The target was the Par3/HAL N-terminal domain-containing protein from Pelagomonadales, possibly represented here by a single domain. Its site consisted mainly of strands and adjoining loops, where nonpolar side chains lay among charged ones. The binder was a nanobody, with both chains numbered sequentially.

Target sequence: MLDVVVRDKCIKVSCGAATQRVKWLGHVGIARYDDKTYQGWKQLGVPTKITKADGVELDPGAVVREVLNDGDTVYVSHSLEPQDAERQD

Starting nanobody: QVQLVESGGGLVQPGGSLRLSCAASGFTISRYTMAWFRQAPGKEREGVSWLFPSGDSTTYVDSVKDRFTISRHNANNTVYLQMNMLKPEDTAIYYCAALRPGYDPLLLEGYAYWGQGTQVTVSS

A model of the two together, with the target as the first chain:
């Protein structure tokens, strides 16, 4: 179980054997940022950077179990800002 | 008027514990991401712990994980930071802050309200 933080929301994500790539956490977090539709990419676009709390950047291609432990937190940056981007073209 | 007032700082020996309090007025803390930051002499203010709305999810910077616990008491509109196994490296002024809704919790400019700070000193 990992915490995925997108803006002011903390989203708990279950990874199973944690064989997914780090970029997958970014996509899941952005999608679930909209907790009513699970289509958060409409507001936020795509993940652009995934970091630890201290700002250390994770490789989006890395395998989750190799770089993260159960109970860890990641912070997801996104390509669109809600005020400036009302849809993705 | 929104106000955040920290208390509970002091001098403590290494390995000791302190509990910081942040009393809020003028808004309901349960609707906001609340955070503790700290600033050591000569260093930049850094995030320590975050308490998210709804579900009471909590996060920590790695250096304090498993030693510090952020919590809140809604009836008193107060946020707490329980600090255990304190180290000299934890010496700093600790600030309570409230994040503007929808802002990035890691960026200082997203925080609308700050307390005045409370000093924590960990020394023999």
């Amino acid at each position: 179980m990992l915490d995925v933080v997108v803006r002011d929301k903390c989203i708990k994500v279950s990874c199973g054997a944690a064989t997914q790539r780090v970029k997958w956490l970014g996509h899941v977090g952005i999608a679930r940022y909209d907790d009513k539709t699970y289509q958060g990419w409409k507001q936020l676009g795509v993940p652009t950077k995934i970091t630890k709390a201290d700002g250390v950047e994770l490789d989006p291609g890395a395998v989750v179990r190799e770089v993260l432990n159960d109970g860890d937190t990641v912070y997801v940056s996104h390509s669109l800002e809600p005020q400036d981007a009302e849809r993705q073209d | 008027q929104v106000q955040l007032v920290e208390s509970g700082g002091g001098l403590v020996q290494p390995g000791g514990s302190l509990r910081l309090s942040c009393a809020a007025s003028g808004f309901t803390i349960s609707r906001y991401t609340m955070a503790w930051f700290r600033q050591a002499p000569g260093k930049e203010r850094e995030g320590v712990s975050w308490l998210f709305p709804s579900g009471d999810s909590t996060t920590y910077v790695d250096s304090v994980k498993d030693r510090f616990t952020i919590s809140r008491h809604n009836a008193n509109n107060t946020v707490y930071l329980q600090m255990n196994m304190l180290k000299p490296e934890d010496t700093a002024i600790y600030y309570c802050a409230a994040l503007r809704p929808g802002y990035d919790p890691l960026l200082l400019e997203g925080y609308a309200y700050w307390g005045q700070g409370t000093q924590v000193t960990v020394s023999s």

All structures were modeled, so every effect on binding should be read as a prediction rather than a measurement. Each candidate was compared with the parent sequence, the best design up to that point.

## Candidate 1: D104Y

In the binder's CDR3, D104Y replaced an aspartate that only grazed target R7. The candidate was a better predicted binder and became the parent sequence. The tyrosine lay against target R7 and H78 and hydrogen-bonded to both, suggesting that its reach was worth more than the lost charge.

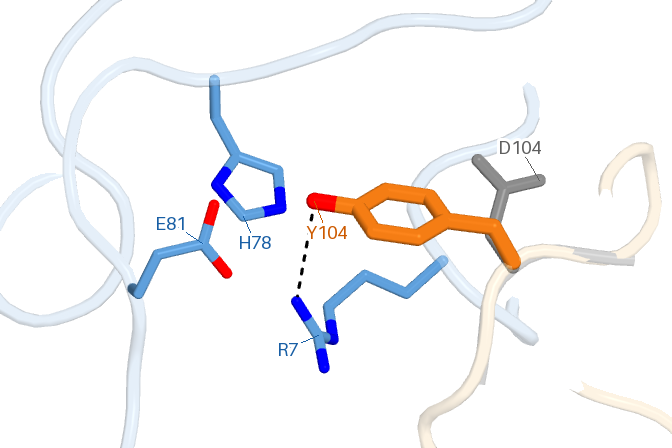
D104Y near R7, H78 and E81, with the old side chain gray, the new one orange and target residues blue. Dashes in these pictures mark polar contacts in a single prediction; a bond that most other predictions lack is treated as absent in the text.

## Candidate 2: R100P

R100P altered a CDR3 arginine with no consistent target contact. The candidate ranked far worse and was dropped. It yielded no reliable model of the complex, perhaps because proline restricted the loop's backbone.

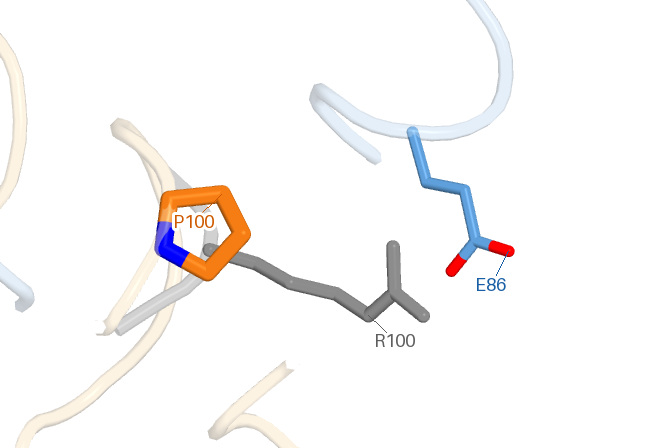
R100P overlaid on the parent pose, with target E86.

## Candidate 3: S57M and Y104F

S57M changed a CDR2 serine resting on target C10, while Y104F removed the hydroxyl from the ring beside target R7 and H78. The pair was predicted to bind more tightly, and both substitutions were kept. Methionine touched target K12 as well as C10, and phenylalanine retained the packing without the hydrogen bonds. Those bonds seemed dispensable, although neither substitution could be credited alone.

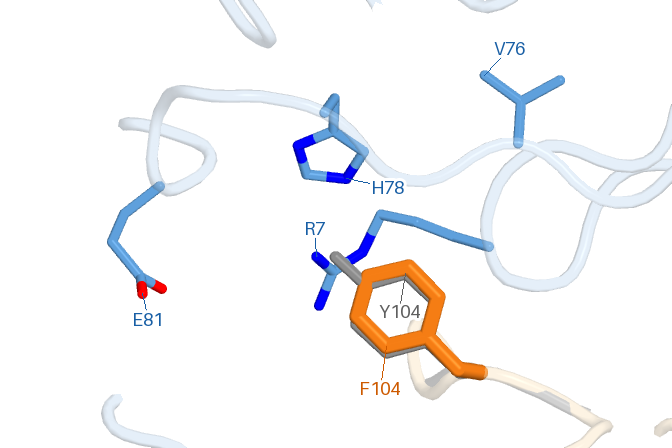
Y104F with target R7, V76, H78 and E81.

## Candidate 4: Y103G

Y103G removed the side chain of a CDR3 residue whose backbone hydrogen-bonded to that of target D8. Predicted binding was essentially unchanged, and the parent sequence stood. Glycine made the same bond, which probably explained why the ring could be spared.

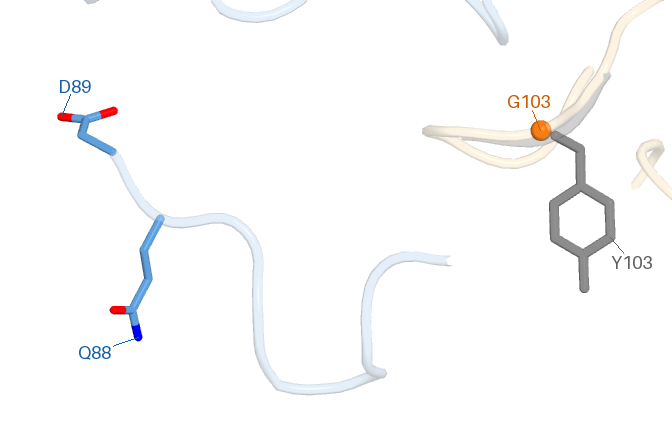
Y103G with target Q88 and D89.

## Candidate 5: P101D

The CDR3 proline replaced in P101D made only glancing contact with target D8. This candidate was a much poorer predicted binder and was set aside. No dependable pose emerged; lost loop rigidity or repulsion from D8 could have been responsible.

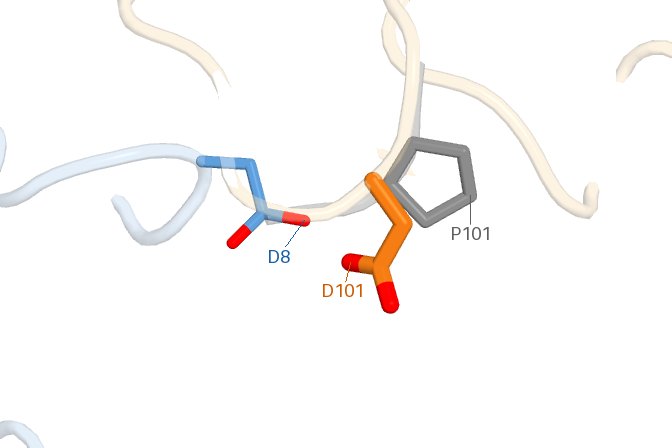
P101D overlaid on the parent pose, with target D8.

## Candidate 6: Y103R and P105S

Y103R changed the residue bonded to the backbone of target D8, and P105S replaced a CDR3 proline nestled against target V5, R7 and Y75. Expected to be a far weaker binder, the candidate was discarded. Its placement was uncertain. Serine may have given up nonpolar packing, but its effect could not be separated from arginine's.

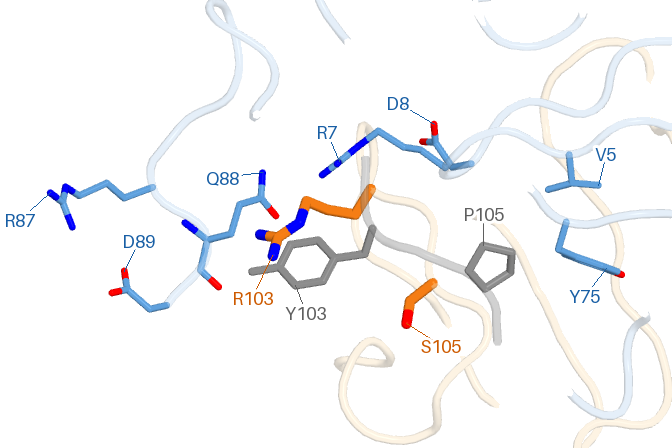
Y103R and P105S overlaid on the parent pose, with target residues including V5, R7, D8 and Y75.

## Candidate 7: P105R

P105R alone replaced the proline facing target V5, R7 and Y75. It ranked far worse and was not retained. The complex could not be modeled with confidence, plausibly because a long, positive side chain suited neither the nonpolar patch nor neighboring R7.

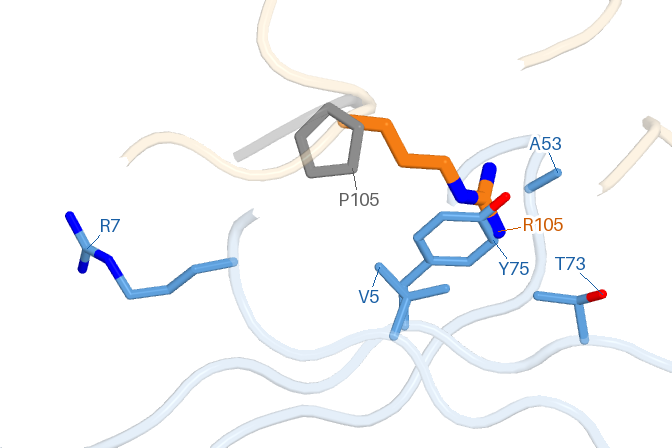
P105R overlaid on the parent pose, with target residues including V5, R7 and Y75.

## Candidate 8: P105V

P105V put valine at the same position, against target V5, R7 and Y75. The candidate was expected to be a stronger binder and became the parent sequence. Valine kept the packing with V5 and Y75 and formed a backbone-to-backbone hydrogen bond with R7. Unlike proline, it has an amide hydrogen to donate, a likely advantage when paired with a compact, nonpolar side chain.

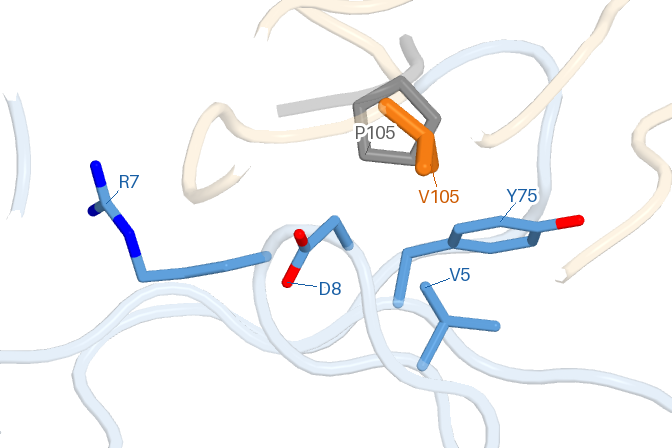
P105V with target V5, R7, D8 and Y75.

## Candidate 9: M57F and V105P

M57F replaced the methionine lying across target C10 and K12, while V105P restored proline where valine touched target V5, Y75 and R7. The candidate was predicted to bind much more weakly, and neither substitution was kept. Phenylalanine retained methionine's partners, but the backbone bond to R7 vanished, as did the contacts of binder F52 with target K9 and binder F104 with R7. The reversion probably contributed, while the share due to M57F remained unknown.

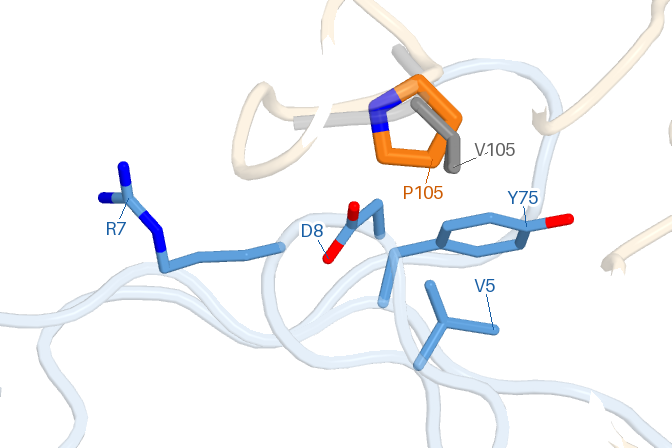
V105P with target V5, R7, D8 and Y75.

## Candidate 10: G102P

G102P altered a CDR3 glycine whose backbone hydrogen-bonded to target R7 and D8. It ranked about level with the parent sequence, which stayed in place. Proline kept the bond to R7, lost that to D8 and touched target D84, changes that may have offset one another.

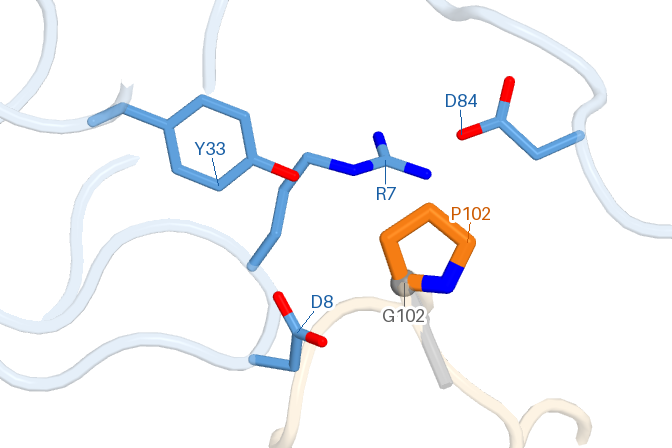
G102P with target R7, D8, Y33 and D84.

## Candidate 11: W50I

In CDR2, W50I replaced a tryptophan resting against target A53. A far poorer predicted binder resulted, and tryptophan stayed. No trustworthy pose was found; isoleucine may have been too small to fill the space or support the neighboring loops.

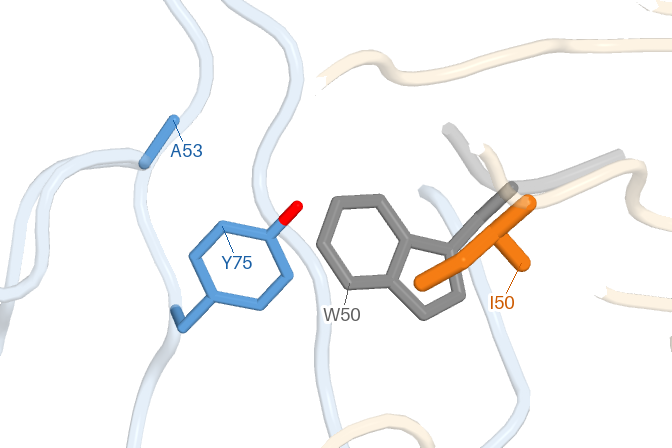
W50I with target A53 and Y75.

## Candidate 12: T59R and L99I

T59R changed a CDR2 threonine that touched target T73 and hydrogen-bonded to Y75, and L99I changed a CDR3 leucine lying against target D8. The pair ranked far worse and was dropped. With no reliable complex to inspect, crowding by arginine and altered packing by isoleucine both remained possible causes.

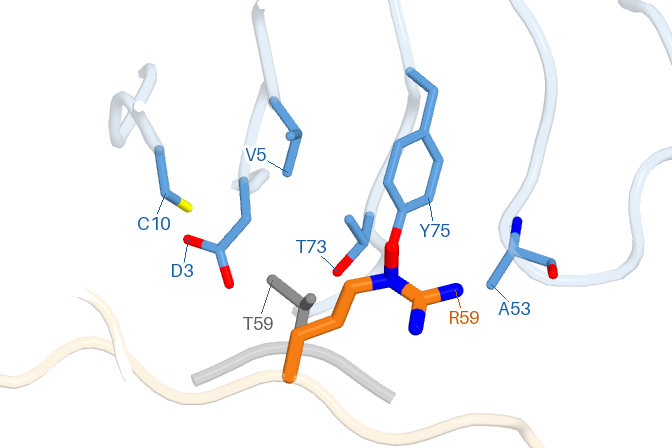
T59R with target residues including V5, T73 and Y75.

## Candidate 13: T33V and F52L

T33V replaced a CDR1 threonine hydrogen-bonded to the backbone of target D8, while F52L replaced a CDR2 ring covering target V5, D8, K9 and C10. Predicted to bind more weakly, the candidate was not carried forward. Valine touched D8 without the bond, and leucine reached only K9 and C10. Either loss could have mattered, as could contact shifts elsewhere, including a lost bond from binder K65 to target G71.

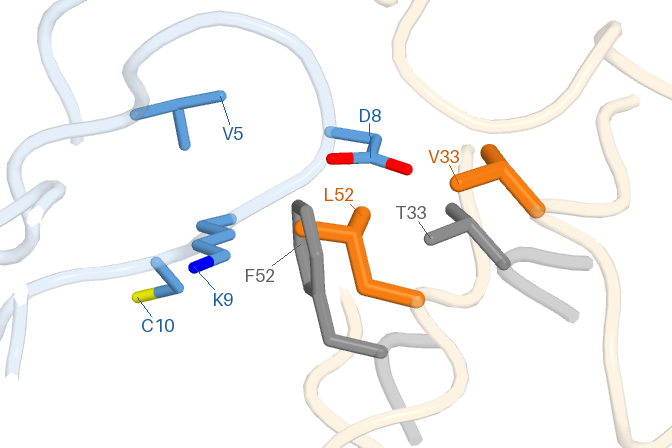
T33V and F52L with target V5, D8, K9 and C10.

## Candidate 14: W50F and F104Q

W50F changed the tryptophan on target A53, and F104Q replaced a ring that by then lay against target R7 and Y75. The candidate was expected to be a weaker binder, so the parent sequence stood. Binder F50 merely brushed Y75, Q104 kept only R7, and V105 lost contact with target V5. Reduced aromatic surface was a plausible cause, though neither substitution was tested alone.

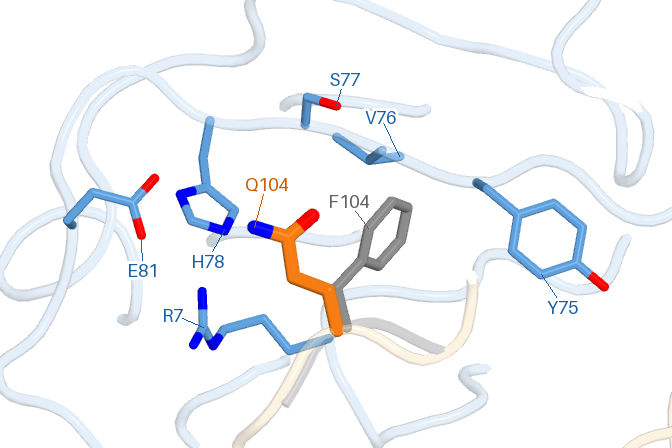
F104Q with target residues including R7, Y75 and H78.

## Candidate 15: Y103I and L106P

Y103I altered the backbone partner of target D8, and L106P replaced a CDR3 leucine touching target A53 and Y75. The candidate ranked far worse and was set aside. Its pose was unresolved. The earlier tolerance of glycine at 103 cast suspicion on proline, without clearing isoleucine.

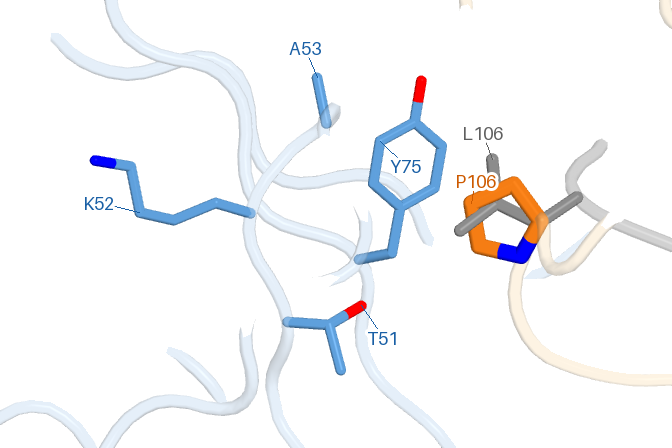
L106P with target T51, K52, A53 and Y75.

## Candidate 16: F52W and V105K

F52W enlarged the ring over target V5, D8, K9 and C10, while V105K replaced the valine meeting target V5, Y75 and R7. Much weaker binding was predicted, and both were discarded. No convincing complex emerged, possibly because of excess bulk at 52, a charge against the nonpolar patch at 105, or both.

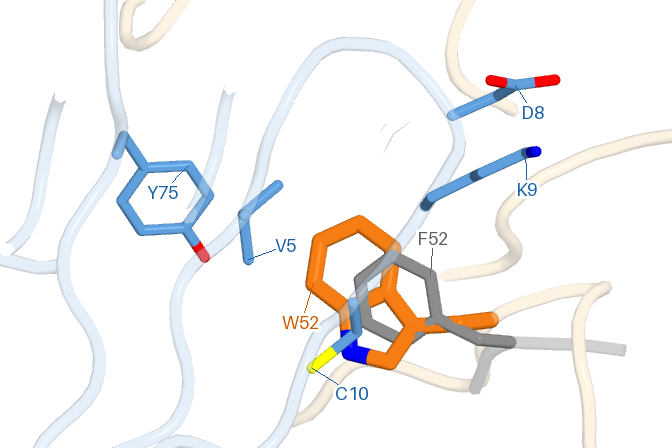
F52W with target V5, D8, K9, C10 and Y75.

## The final design

Candidate 8 was the best overall. It carried S57M, D104F (by way of tyrosine) and P105V, ranked far better than the starting nanobody and had a confidently modeled interface.

Final sequence: QVQLVESGGGLVQPGGSLRLSCAASGFTISRYTMAWFRQAPGKEREGVSWLFPSGDMTTYVDSVKDRFTISRHNANNTVYLQMNMLKPEDTAIYYCAALRPGYFVLLLEGYAYWGQGTQVTVSS

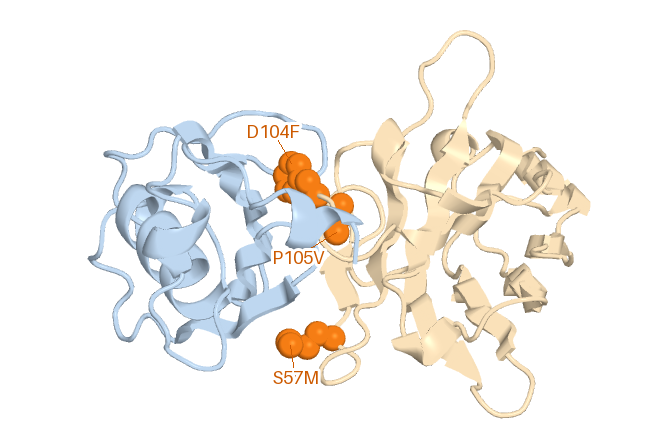
The final complex, with the target pale blue, the binder pale orange and side chains differing from the start as orange spheres.

The predictions favored a CDR3 that covered target V5, R7 and Y75, with an aromatic ring at 104, a compact nonpolar residue able to donate a backbone hydrogen bond at 105, and leucine at 106. Binder positions 102 and 103 bonded to the target's R7–D8 loop through their backbones, and each tolerated the one substitution tested alone.

In CDR2, the favored combination was W50, F52, M57 and T59, although only position 50 was varied in isolation. Binder T33 added a hydrogen bond to target D8, while framework D62 and K65, never varied, formed salt bridges with target K52 and D72, respectively.

The predictions disfavored arginine at 105, isoleucine at 50, proline at 100 and aspartate at 101, the last two despite little direct contact at those positions. Paired substitutions also argued, less firmly, against serine or lysine at 105, proline at 106 and resizing the side chain at 52.